The target was an ATP--cob(I)alamin adenosyltransferase from Pseudomonadota, possibly just one domain of it. The site combined a helix face, neighboring strands and a loop rich in charged residues, and the binder was a 113-residue nanobody. All structures and binding outcomes here were computed, not measured.

Target sequence: MSLDPAIFTVHDIREFPFVVFNQAAATPGYALQWETEMEALLRHGQPFVVVYDQLGTDETHEDRKHRGLWLKHNKEPLGHVCKALISIEPDDVRRAEILAMSGVTVKAFGIAHEVVATGGEALALARRLTAVQG

Starting nanobody: QVQLQESGGGLVQAGGSLRLSCAASGNISVLLRMGWYRQAPGKEREFVAAINWLDSTDYADSVKGRFTISRDNAKNTVYLQMNSLKPEDTAVYYCASGGGRYWGQGTQVTVSS

Numbering runs sequentially along each chain rather than by an antibody scheme. Every substitution was in the nanobody, and each mutant was made from the baseline, meaning the best design so far.

## Mutant 1: position 52

The first substitution was asparagine 52 to aspartate in CDR2, where the amide had hydrogen-bonded to target Glu15. The predicted outcome for target engagement was a large loss. Asp52 held no steady contact, and binder Arg33 also lost its packing against Glu15. Replacing a hydrogen-bond donor with a negative charge probably repelled the glutamate.

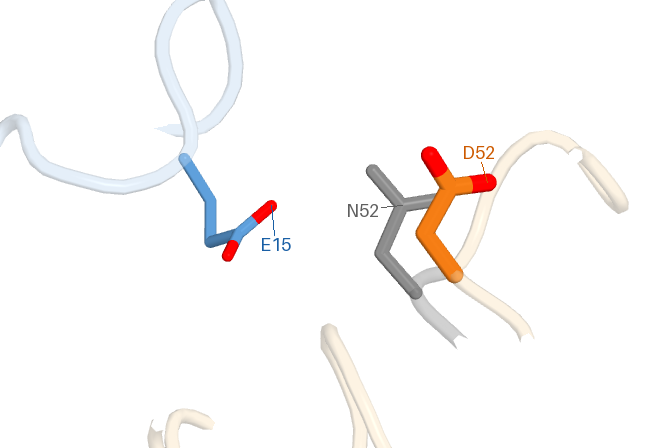
Asparagine 52 to aspartate beside target Glu15, with the old side chain gray, the new one orange and the target blue. These views use one predicted model apiece and draw its polar contacts as dashes; the text follows the consensus of the predictions, so the two can differ.

## Mutant 2: positions 28 and 53

This mutant combined isoleucine 28 to valine in CDR1 with tryptophan 53 to phenylalanine in CDR2. Ile28 had packed against the target's Phe18, Val20, Asp53, Ile88, Gly119 and Leu123, with a backbone hydrogen bond to that aspartate. Binder Trp53 had hydrogen-bonded to the target's Glu15 backbone and lain against Pro17, Phe18, Leu123, Ala126 and Arg127.

Benchmarked against the baseline, it ranked far lower for predicted binding. No reliable pose emerged. Both side chains shrank, so either could have left a hydrophobic patch underfilled.

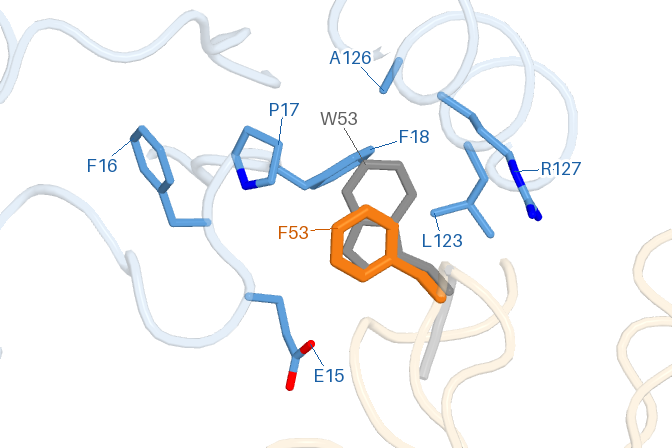
Tryptophan 53 to phenylalanine, overlaid on the baseline pose near target Glu15, Phe18 and Leu123.

## Mutant 3: positions 33 and 99

Arginine 33 to glycine in CDR1 came with glycine 99 to serine in CDR3. Arg33 had rested against target Glu15, while Gly99 only grazed target Arg14. The mutant was predicted to be a much weaker binder than the baseline, and it could not be placed with confidence. Losing a positive side chain beside the glutamate was a plausible cause, though the substitutions were not separated.

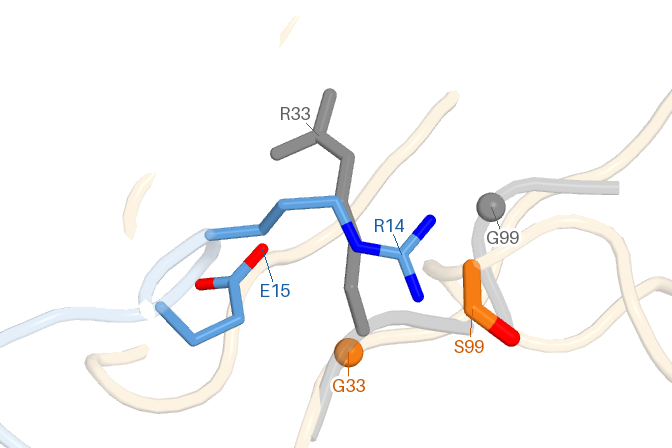
Arginine 33 to glycine and glycine 99 to serine, overlaid on the baseline pose near target Arg14 and Glu15.

## Mutant 4: position 53

Tryptophan 53 to methionine replaced the ring that spanned the target's loop and helix, from Glu15 to Arg127. The modelled result was a large loss of engagement, with no dependable pose. Methionine is hydrophobic but lacks the broad face and ring NH of tryptophan, so this spot probably needed more than a greasy side chain.

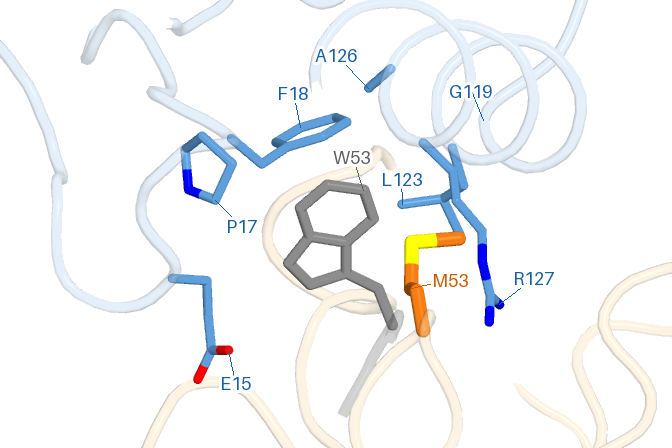
Tryptophan 53 to methionine, overlaid on the baseline pose near target Pro17, Phe18 and Leu123.

## Mutant 5: positions 54 and 101

Leucine 54 to aspartate in CDR2 was paired with arginine 101 to glutamine in CDR3. Leu54 had packed against target Arg127, and Arg101 had sat near the like-charged target Arg14. Against the baseline, this mutant ranked far lower for computed binding, and its placement was uncertain. Both substitutions looked reasonable by charge alone, so lost leucine packing may have mattered more.

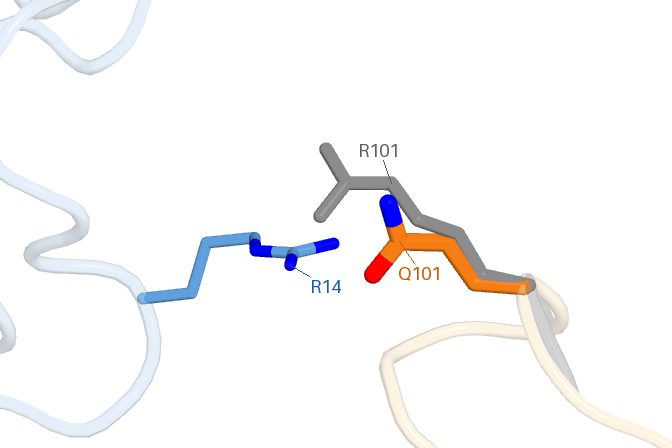
Arginine 101 to glutamine, overlaid on the baseline pose beside target Arg14.

## Mutant 6: position 32

Leucine 32 to glycine removed a CDR1 side chain that had nestled against target Glu15 and Phe18. The prediction was a much weaker binder, without a convincing pose. Glycine presumably left a gap where leucine had fitted, and may also have loosened the loop.

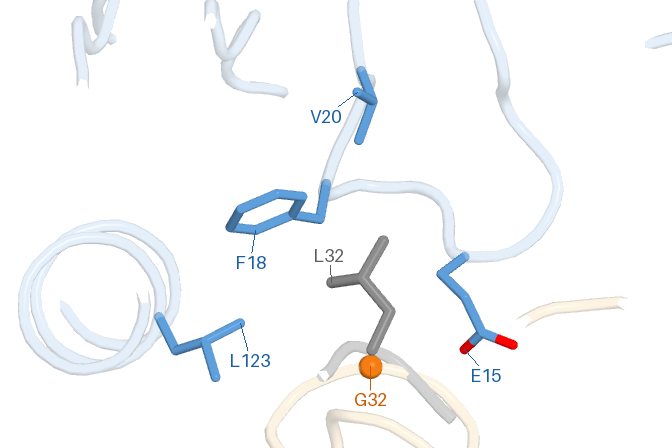
Leucine 32 to glycine, overlaid on the baseline pose near target Glu15 and Phe18.

## Mutant 7: position 99

Glycine 99 to asparagine added a side chain where the binder had only brushed target Arg14. Predicted engagement was essentially unchanged, and the baseline was kept. Asn99 likewise made only glancing contact, suggesting that this position had room to spare but contributed little.

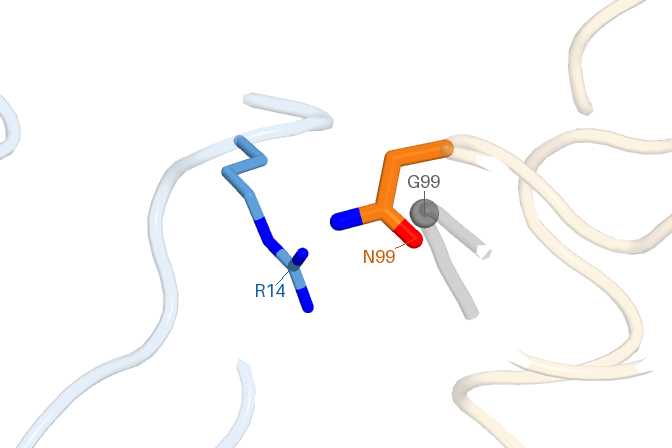
Glycine 99 to asparagine beside target Arg14.

## Mutant 8: positions 32 and 33

Leucine 32 to tyrosine and arginine 33 to isoleucine altered neighbors that both touched target Glu15, with Leu32 also reaching target Phe18. The mutant ranked far below the baseline for predicted binding and gave no trustworthy pose. Tyrosine may have been too bulky, or the glutamate may have missed its positive neighbor.

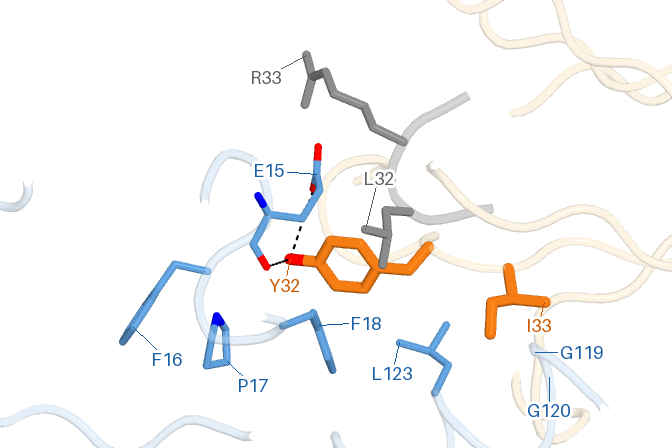
Leucine 32 to tyrosine and arginine 33 to isoleucine near target Glu15 and Phe18.

## Mutant 9: position 54

Leucine 54 to arginine changed only the residue lying against target Arg127. This mutant was expected to bind much more weakly than the baseline, and its pose was unresolved. As with aspartate earlier, leucine's nonpolar fit against the arginine chain was probably lost, here perhaps with charge repulsion added.

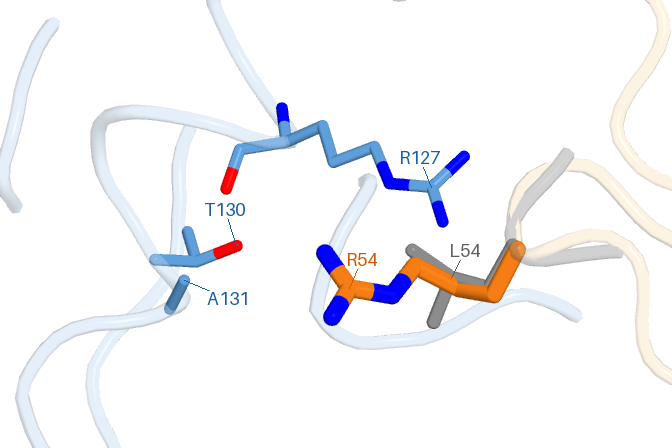
Leucine 54 to arginine, overlaid on the baseline pose near target Arg127 and Thr130.

## Mutant 10: positions 31 and 53

Leucine 31 to methionine in CDR1 accompanied tryptophan 53 to tyrosine. Leu31 had covered Gly119 and Leu123 on the target helix, and Trp53 had bridged that helix and the Glu15 loop. The computed outcome was a large loss of engagement, with no secure placement. That fitted a need for tryptophan's larger ring system, although Met31 could also have contributed.

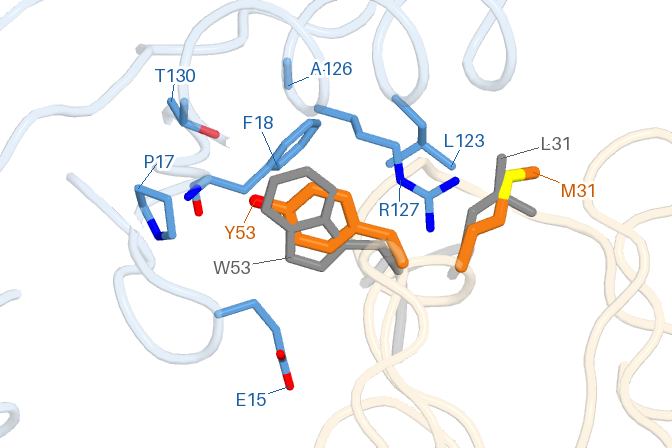
Leucine 31 to methionine and tryptophan 53 to tyrosine near target Phe18, Leu123 and Arg127.

## Mutant 11: positions 28 and 54

Isoleucine 28 to lysine came with leucine 54 to tyrosine. Ile28 had filled the largely nonpolar patch around target Val20 and Ile88, while Leu54 had leaned on target Arg127. Predicted binding ranked far below the baseline, and no pose was credible. Burying a charge at position 28 would likely be costly, though tyrosine may also have fitted poorly.

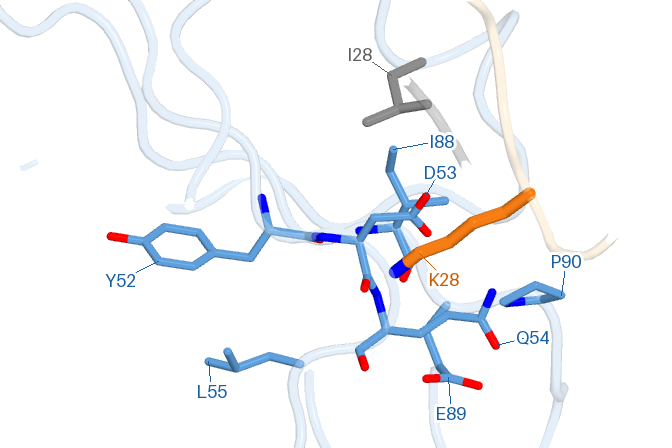
Isoleucine 28 to lysine, overlaid on the baseline pose near target Asp53 and Ile88.

## Mutant 12: positions 33 and 54

Arginine 33 to phenylalanine and leucine 54 to glycine replaced the residues packed against target Glu15 and Arg127, respectively. The prediction was for much weaker binding than the baseline, with no reliable pose. One substitution removed a complementary charge and the other a packing surface, and either could have been responsible.

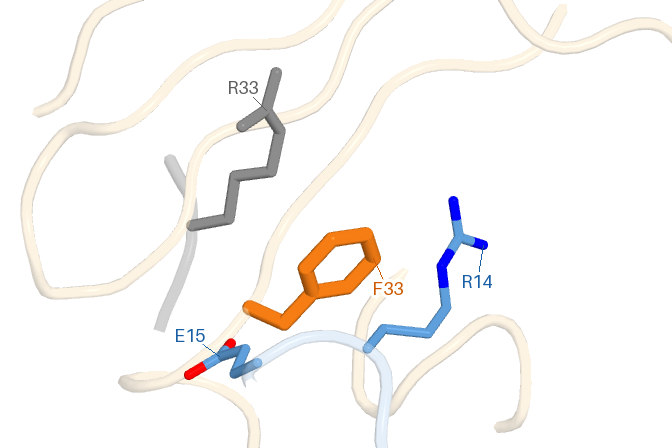
Arginine 33 to phenylalanine near target Arg14 and Glu15.

## Mutant 13: positions 32 and 55

Leucine 32 to proline was combined with aspartate 55 to leucine in CDR2. Leu32 had contacted target Glu15 and Phe18, and Asp55 had formed a salt bridge with target Arg127. Modelled engagement fell sharply, and the binder could not be placed confidently. Proline may have distorted CDR1, while leucine could not supply the salt bridge.

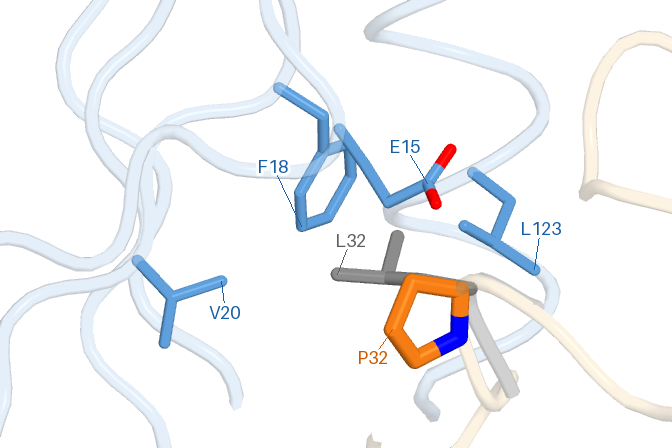
Leucine 32 to proline, overlaid on the baseline pose near target Glu15 and Phe18.

## Mutant 14: positions 29 and 98

This mutant carried serine 29 to tyrosine in CDR1 and glycine 98 to methionine in CDR3. Ser29 had only skimmed target Asp12 and Val20, and Gly98 had hardly reached target Arg14. It ranked higher than the baseline for predicted binding, so both substitutions were carried forward.

Tyr29 hydrogen-bonded to Asp12 and packed against it and Val20, while Met98 lay against target Arg14 and Glu15. Binder Trp53 also gained a backbone hydrogen bond to target Arg127. The larger side chains probably filled unused space at the rim, though neither could be credited alone.

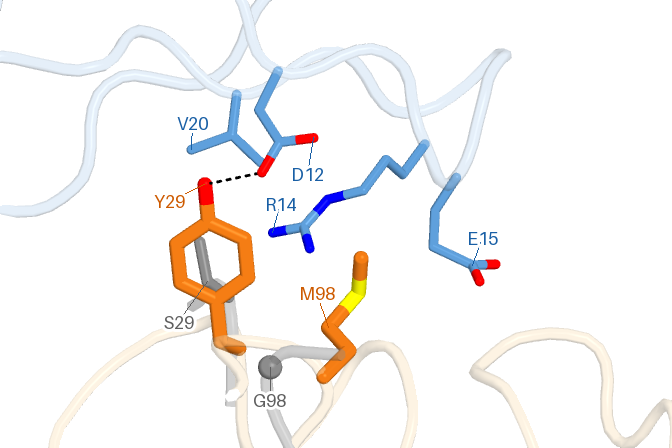
Serine 29 to tyrosine and glycine 98 to methionine near target Asp12, Arg14, Glu15 and Val20.

## Mutant 15: position 101

Arginine 101 to aspartate reversed the charge of a residue that had no steady target contact in the new baseline. The mutant was predicted to be the stronger binder and became the baseline. Asp101 formed a salt bridge with target Arg14, so the gain likely came from turning an unhelpful positive charge into a complementary one.

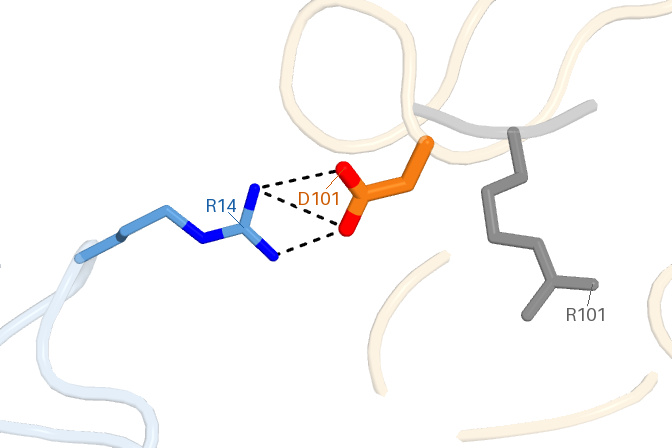
Arginine 101 to aspartate beside target Arg14.

## Mutant 16: positions 28 and 101

Isoleucine 28 to leucine came with aspartate 101 to arginine. Ile28 had occupied the patch between the target's strands and helix, and Asp101 had paired with target Arg14. The predicted outcome was a large loss of engagement.

Leu28 still touched the target's Phe18, Val20, Ile88 and Gly119, but lost Leu123 and Asp53, including the backbone hydrogen bond. Arg101 found no steady partner. Binder Tyr29 also slipped off target Val20, and binder Trp53 lost a hydrogen bond to target Glu15. Leucine's different branching probably compounded the loss of the salt bridge.

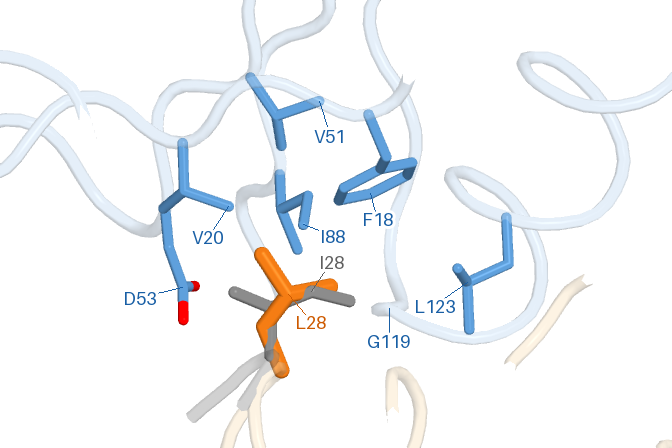
Isoleucine 28 to leucine among target Phe18, Val20, Asp53, Ile88 and Leu123.

## Mutant 17: position 32

Leucine 32 to tryptophan enlarged the side chain tucked against target Glu15 and Phe18. It ranked far below the baseline for computed binding, with no convincing pose. Since glycine had also fared badly on its own, this space probably called for something of leucine's size and shape.

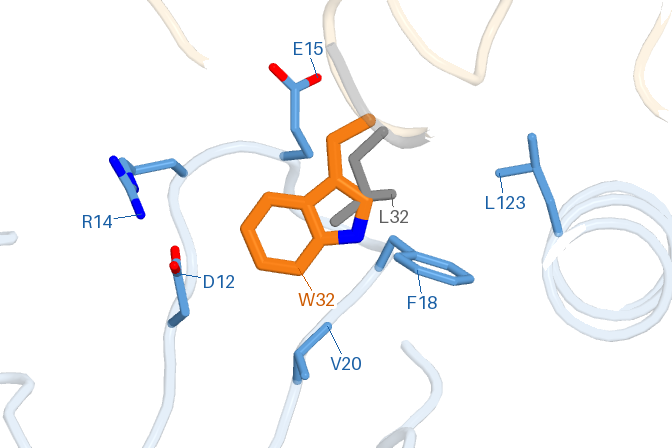
Leucine 32 to tryptophan near target Glu15, Phe18 and Val20.

## The overall design and what the target wanted

The best design was mutant 15, carrying serine 29 to tyrosine, glycine 98 to methionine and arginine 101 to aspartate. It ranked far above the starting nanobody for predicted binding, with a confidently modelled interface.

Final sequence: QVQLQESGGGLVQAGGSLRLSCAASGNIYVLLRMGWYRQAPGKEREFVAAINWLDSTDYADSVKGRFTISRDNAKNTVYLQMNSLKPEDTAVYYCASMGGDYWGQGTQVTVSS

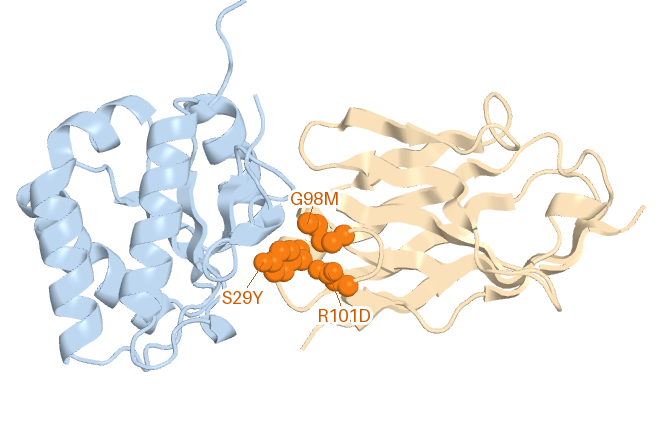
The final complex, with the target pale blue, the binder pale orange and the side chains that differ from the start as orange spheres.

The predictions favored a closely fitted hydrophobic core, with binder Ile28, Leu31, Leu32 and Trp53 covering the surface around target Phe18 and Leu123. Around it, target Glu15 suited the binder's Asn52 amide and positive Arg33, while target Arg127 suited nonpolar Leu54 and acidic Asp55. The cases for Ile28, Leu31, Arg33 and Asp55 rested only on contacts and paired substitutions.

The predicted gains lay at the rim: a hydrogen-bonding aromatic at binder position 29 together with a long nonpolar side chain at 98, and an acid at 101 facing target Arg14. The predictions argued against resizing binder Leu32, shrinking Trp53, replacing Leu54, or placing like charges beside the target's Glu15, Arg14 or Arg127.